# A minibinder for a DUF4864 domain-containing protein from a Paracoccaceae bacterium

Target sequence: MKTIIFSLFLLIWPTASFASDTDTIEIQETISQQISSFQVDDFEKAFTFASPSIKSMFGNSKNFGKMVRRGFPMVWRTKGVTYLELSILNGDPVQRVMITDINAEIFILNYIMTKTDKGWKIRGVTIDERPST

Starting binder: SSEEIRRLFRELVEQVLEIMRENGDEEAYELLQELVERLMKKPNQDNFQFFIQFLERILEREEEEASQ

Predicted complex (target, then binder):
């Protein structure tokens, strides 16, 4: 009886842990959906994941798409996405993401996230420079 | 002061715009002008950081092309 109860508790614990970490899941889903939209040049859909301030800056998805292609080509054509740590910076979640581009080059991006009434949105992205020793 | 920082930022942007014009990239030139005007009309810290990263990426590409 104790062993059966312990096994059921372990099974519930991993499942409940994933469910209780809803913000992390939603943040990563938002980032994944935007990157997937870039792969098929659906910049209108990709733009929906941007925060209101980013939307106001670009004005429309066409401008947003041009900027992404010119400034962030590693997310426009992407070979791999690995989610690293999620932290808090100035009260906002920052999701670090390792991007492997089409040339197999590795980039570390910091996605600054904000919660809106329509879900998590991307408020900014920075690219880490490789640390020097 | 923030007014001084904005002036220096505009000077940096004008240098990048000149590079775009010299390269004949009229579409990028006009786009960059519009984005800068939107940013300066309604300043936002996150939008400044995002735009600085974009400018740095553009300048990095120009340095790479010049070294070829």
């Amino acid at each position: 009886m104790k062993t059966i109860i312990f096994s059921l508790f372990l099974l519930i614990w991993p499942t409940a842990s994933f469910a209780s970490d809803t913000d992390t899941i939603e943040i990563q889903e938002t980032i994944s959906q935007q990157i997937s939209s870039f792969q098929v040049d659906d910049f209108e859909k990709a733009f929906t994941f941007a925060s209101p301030s980013i939307k106001s800056m670009f004005g429309n998805s066409k401008n947003f798409g041009k900027m992404v292609r010119r400034g962030f080509p590693m997310v426009w054509r992407t070979k791999g996405v690995t989610y690293l740590e999620l932290s808090i910076l100035n009260g906002d979640p920052v999701q670090r993401v390792m991007i492997t581009d089409i040339n197999a080059e590795i980039f570390i991006l910091n996605y600054i996230m904000t919660k809106t009434d329509k879900g998590w949105k991307i408020r900014g992205v920075t690219i880490d420079e490789r640390p020097s020793t | 002061s923030s007014e001084e920082i904005r002036r220096l930022f505009r000077e940096l942007v004008e240098q990048v715009l000149e590079i775009m014009r010299e390269n004949g990239d009229e579409e990028a030139y006009e786009l960059l002008q519009e984005l800068v005007e939107r940013l300066m009309k309604k300043p936002n810290q996150d939008n400044f950081q995002f735009f600085i990263q974009f400018l740095e990426r553009i300048l990095e590409r120009e340095e790479e092309e010049a070294s070829q």

All structures and binding outcomes described here were predicted by computation, and none was measured in an assay.

## The middle of the interface

The first design made L35Y+F50Y+F54L in the starting binder. L35, on helix 2, had touched target F58. On helix 3, F50 had touched target I54, F58 and F72, and F54 had touched target M67 and G71. The combination was predicted to be strongly unfavorable for binding. No reliable bound structure emerged. The tyrosine hydroxyls may have suited this nonpolar surface poorly, but no replacement was isolated.

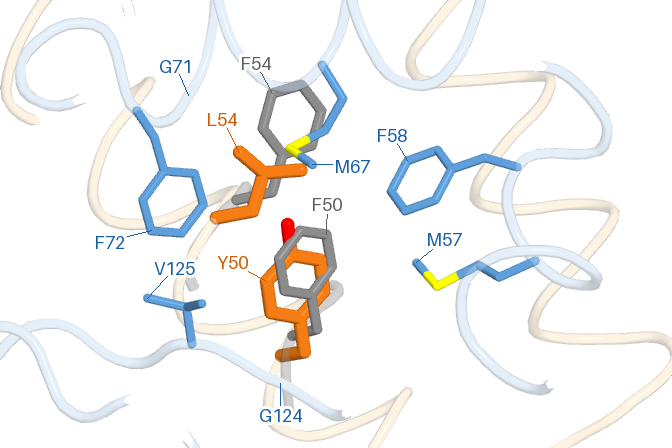
F50Y and F54L near target F58, M67 and F72, with old side chains in gray, new ones in orange and target residues in blue. Each close-up shows one of several predicted models, with close polar atoms joined by dashes; the description keeps to bonds found in a majority of the models.

F51M+F54M replaced two helix 3 phenylalanines, which had rested on target M57 and on target M67 and G71, respectively. The resulting complex was likely much tighter than with the starting binder, and this design became the current lead. M51 stayed on target M57, M54 met target M67 and F72, and binder L39 and R38 gained contacts with target M57 and the F58 backbone. Flexible methionines perhaps let the helices settle closer than rigid rings had.

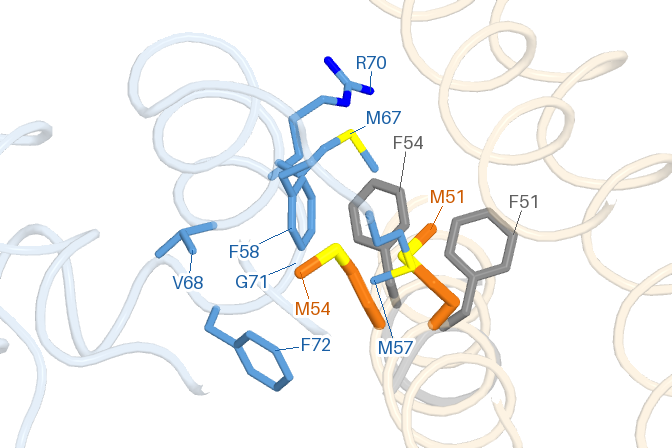
F54M and F51M near target M57, F58, M67 and F72.

E60D+E64Q changed two helix 3 glutamates that had no lasting contact with the target. With the pair in place, predicted binding stayed level, and the current lead was kept. D60 remained out of contact and Q64 only grazed target R130, so both probably lay too far out to matter.

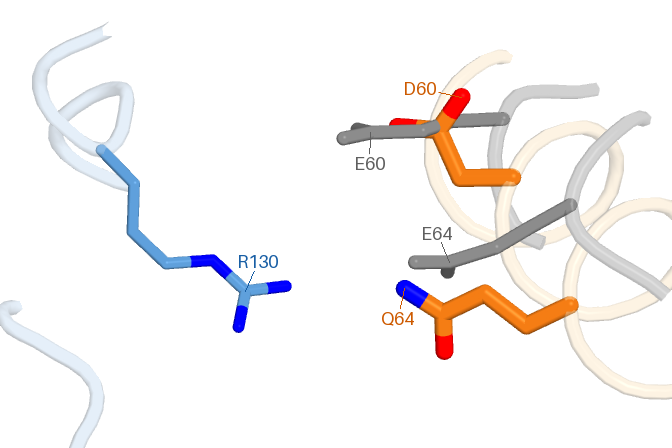
E64Q and E60D with target R130.

D46V+M54L altered helix 3 where D46 had formed a salt bridge with target R123 and M54 had touched target M67 and F72. It was computed to be strongly unfavorable for binding and was dropped. V46 touched target R123 without the charge pairing, L54 kept methionine's partners, and binder N47 lost its packing against target S53. Either the missing bridge or a poorer fit of branched leucine could have been responsible.

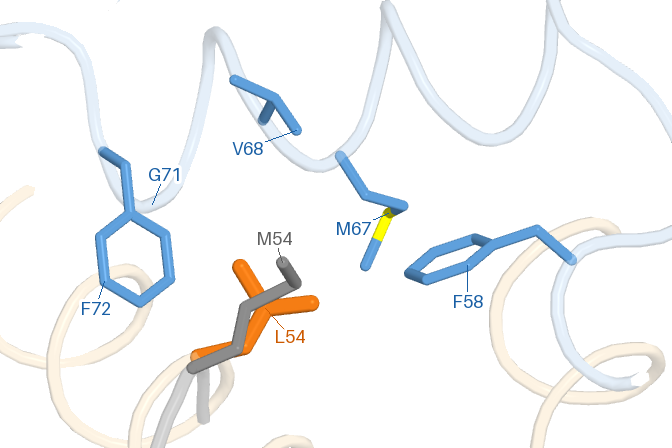
M54L near target F58, M67 and F72.

## Helices 2 and 3 along the target's helices and strand

L35T+Q53S shortened binder L35, which had lain against target F58 and M67, and binder Q53, which had lain against target T126. The complex was likely tighter than with the current lead, and both replacements were carried forward. T35 touched target M57 and F58, binder S53 only brushed its neighbors, and binder R38 and F50 gained packing on target M57. Removing bulk may have allowed a closer approach.

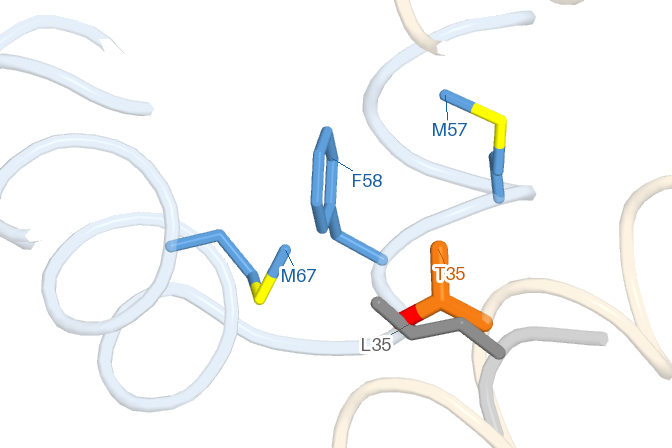
L35T near target M57, F58 and M67.

D25W+T35V replaced a loop aspartate that had paired with target R70 and the threonine beside target M57 and F58. Modelled binding stayed level, so neither replacement was adopted. W25 lay against target R70, perhaps making up for the salt bridge through contact between ring and arginine. V35 kept threonine's partners, suggesting that size mattered more here than the hydroxyl.

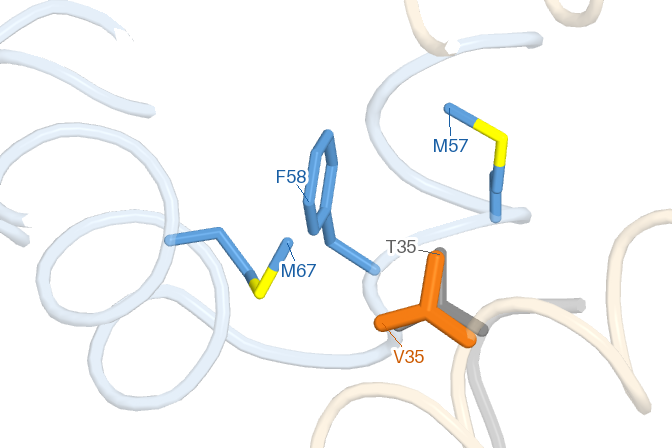
T35V near target M57, F58 and M67.

M51R+R57E changed binder M51, which had touched target M57, and binder R57, which had stretched across target G71, F107 and I127. The pair was predicted to be strongly unfavorable for binding and was discarded. No dependable pose was found. Arginine may have brought charge into a nonpolar contact, while the shorter glutamate may have failed to span the surface that R57 had covered.

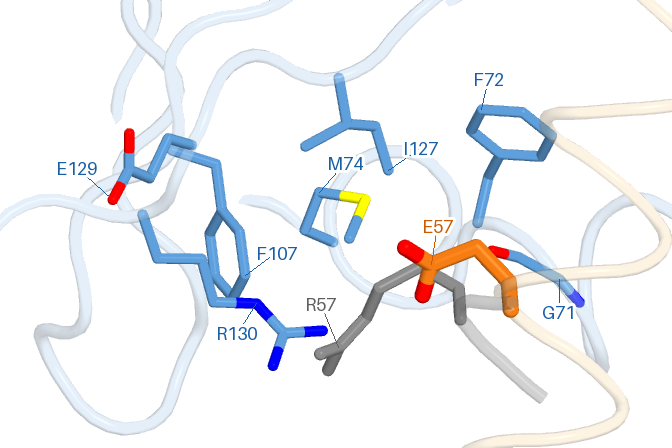
R57E near target G71, F107, I127, E129 and R130.

N47L+F50T came next, on helix 3. N47 had touched target S53 and M57 and hydrogen-bonded to the former's backbone, while F50 had covered target M57, F58, F72, G124 and V125. The complex was likely tighter than with the current lead, which this design replaced. L47 packed on target S53, I54 and M57, and T50 touched target F72 and hydrogen-bonded to the backbone of target V125. Binder S53 gained packing on target F72 and T126, and binder M54 on target V68. Together, the replacements seemed to put a nonpolar group against the target helix and a hydroxyl against its strand.

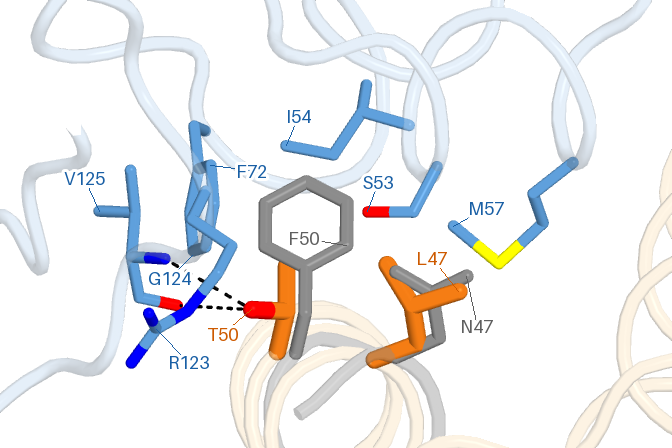
F50T and N47L near target S53, I54, M57, F72 and V125.

## The ends of helix 2 and the neighboring helix 3 positions

E27Y+A28N changed the start of helix 2, where E27 had formed a salt bridge with target K66 and A28 had touched target R70. Predicted binding fell, and the current lead stood. Y27 touched target K66 without a charge pair, and N28 hardly reached target R70. Although binder E62 gained a bridge to that arginine, binder M54 lost target F58 and V68, suggesting that changes at the rim had disturbed the central packing.

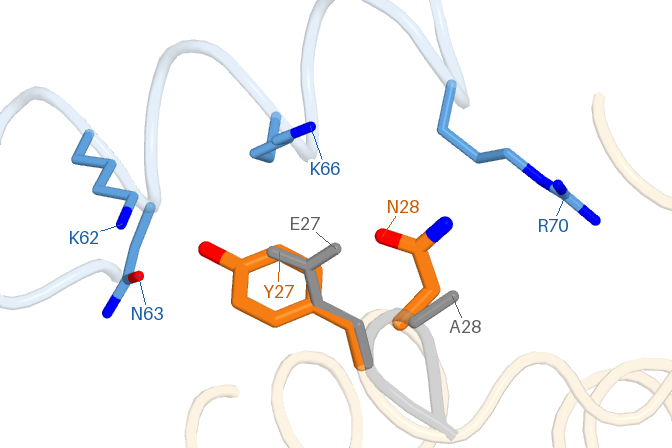
E27Y and A28N near target N63, K66 and R70.

L39E+Q49E placed glutamates where L39 had rested on target M57 and Q49 had skimmed target T126. This was computed to be strongly unfavorable for binding and was not kept. The design had no credible bound pose. A carboxylate against methionine would be costly to strip of water, which made L39E a plausible, though unproven, cause.

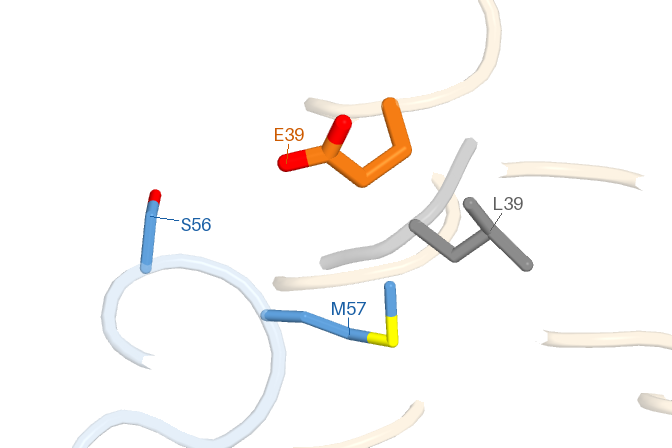
L39E near target S56 and M57.

R38H+D46F replaced R38, which had touched target M57 and G59, and D46, the salt-bridge partner of target R123. The complex was likely no different in strength, and the current lead was retained. H38 packed on target M57 and hydrogen-bonded to its backbone, while F46 lay on target I112 and R123. These contacts may have offset the lost bridge and a closer approach of binder R57 to the similarly charged target R130.

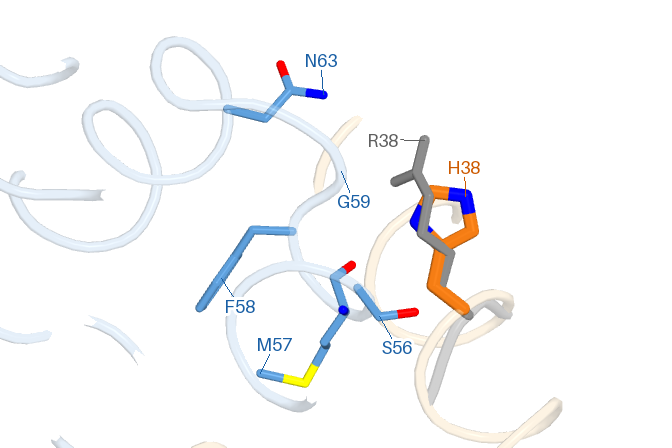
R38H near target M57, F58 and G59.

L39A+Q49R+R61V changed residues that had touched target M57, T126 (faintly) and P73, respectively. Expected binding stayed level, and none was carried forward. A39 still reached target M57, R49 barely met the target strand, and V61 had no steady partner. Binder E60 gained a salt bridge with target R130, possibly balancing lost packing. Position 39 apparently did not need a large side chain.

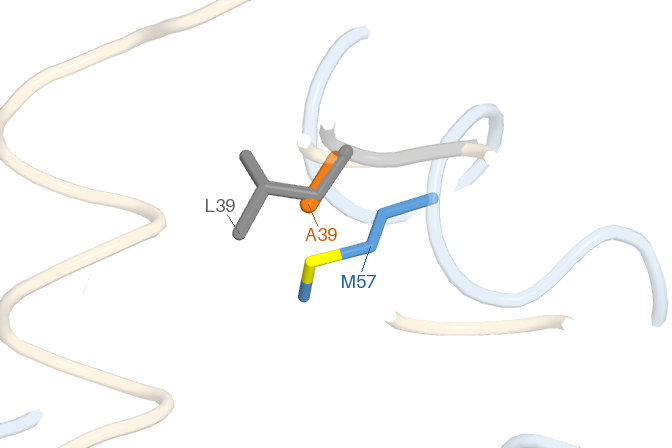
L39A beside target M57.

## The helix faces opposite target M67 and V125

T35M+T50I enlarged both threonines. T35 had touched target M57 and F58, and T50 had touched target F72 and V125 while hydrogen-bonding to the V125 backbone. The pair was predicted to be strongly unfavorable for binding and was set aside. M35 additionally reached target M67, and I50 touched target I54, F72 and G124 but could not make the hydrogen bond. Binder L31, R38 and L39 each lost packing, so the added bulk may have displaced helix 2.

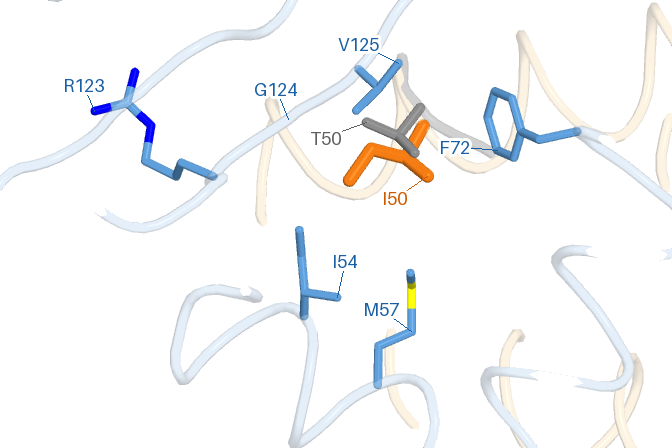
T50I near target I54, F72, G124 and V125.

A28G+L31A+N44D trimmed A28, which had touched target R70, and L31, which had touched target N63, K66 and M67. It also changed N44, a loop residue with no steady partner. The complex was likely tighter than with the current lead, and all three replacements were adopted. G28 barely met target R70, A31 kept target K66 and M67, and D44 remained out of contact. Binder L32 now packed on target M67, and binder T35 hydrogen-bonded to target N63. Helix 2 probably sat closer, outweighing the loss of the salt bridge between binder E27 and target K66.

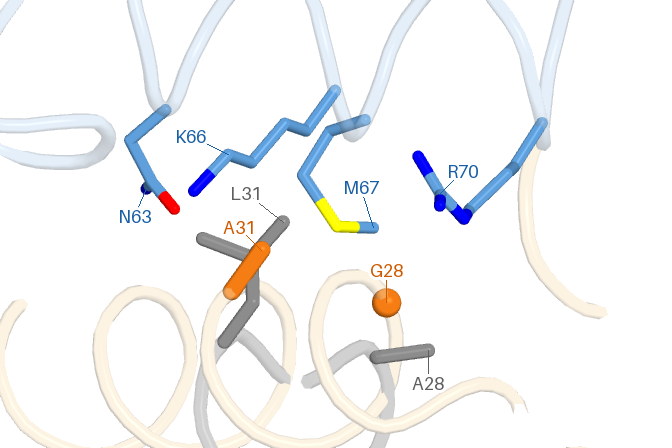
L31A and A28G near target N63, K66, M67 and R70.

## The ends of helix 3

D46V+R61L replaced D46, which had paired with target R123 while lying near the negatively charged target D92. It also replaced R61, which had touched target P73 and hydrogen-bonded to the backbone of target R70. Predicted binding fell sharply, and the current lead was unchanged. No trustworthy pose remained. Losing both polar anchors may have mattered, although R61V had been tolerated in an earlier combination.

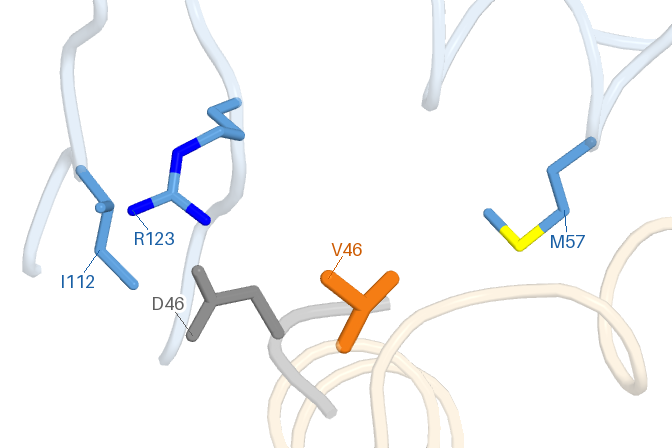
D46V near target M57, I112 and R123, with the variant laid onto the earlier design's pose.

D46V+F48M again replaced the partner of target R123, this time along with F48, which had no lasting target contact. The pair was computed to be neutral for binding and was not adopted. V46 packed on target R123, and M48 stayed out of contact. Relief of repulsion from target D92 perhaps compensated for the missing bridge.

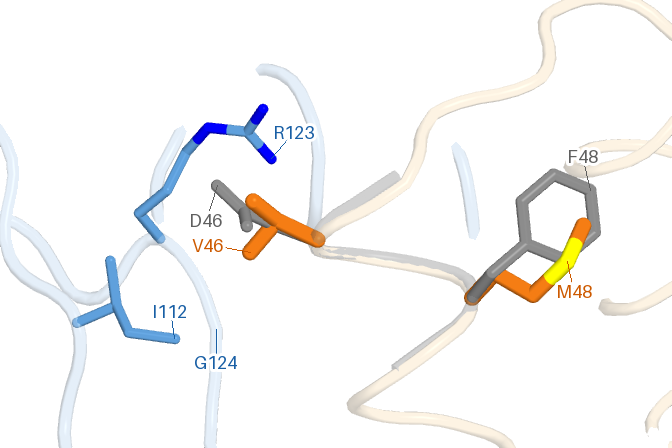
D46V and F48M with target I112, R123 and G124.

N23A+D46V combined the same replacement beside target R123 with one on helix 1, where N23 had not engaged the target. The complex was likely no different in strength, so the current lead remained. A23 made no steady contact, and V46 again lay on target R123. Since D46V was twice tolerated, suspicion for the earlier large losses shifted to M54L and R61L, though neither was tried alone. The contacts did not explain why leucine and valine might differ at position 61.

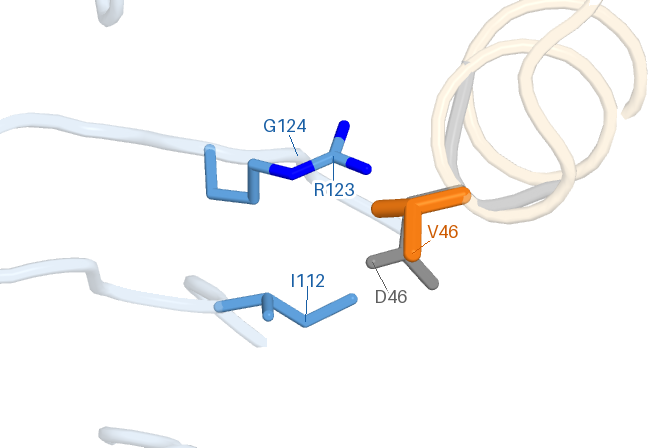
D46V near target I112, R123 and G124.

## The interface as a whole

The best design carried A28G+L31A+L35T+N44D+N47L+F50T+F51M+Q53S+F54M. It had a confidently modelled interface and was predicted to bind far better than the starting binder.

Final binder: SSEEIRRLFRELVEQVLEIMRENGDEEGYEALQETVERLMKKPDQDLFQTMISMLERILEREEEEASQ

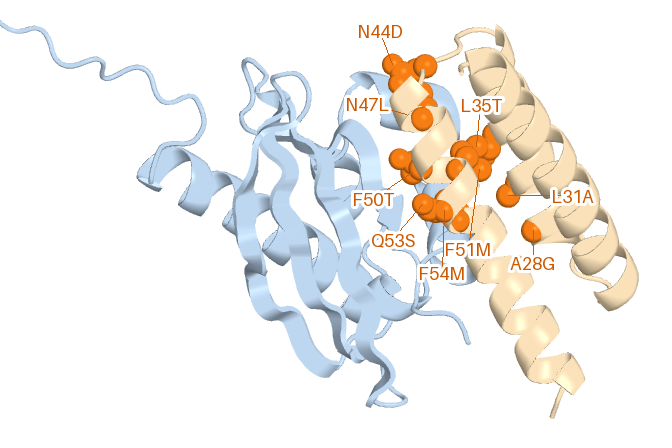
The final complex, with the target in pale blue, the binder in pale orange and side chains that differ from the start as orange spheres.

The predictions favored a close-fitting nonpolar center, with binder L47, M51 and M54 covering target I54, M57, F58, M67 and F72, flanked by binder L32 and L39. They favored small residues at binder positions 28, 31, 35 and 53, and hydroxyls at 50 and 53 that could hydrogen-bond to the backbone of target V125 and I127. At the rim, binder R57 lay across target F107 and I127, and binder R61 held the backbone of target R70. The salt bridges from binder positions 25, 27 and 46 appeared dispensable.

The predictions argued against bulky residues at binder positions 35 and 50, leucine at 54 or 61, charges facing target M57 from 39 or 51, and glutamate at 57. Because replacements always came in groups, each of these preferences remained an inference.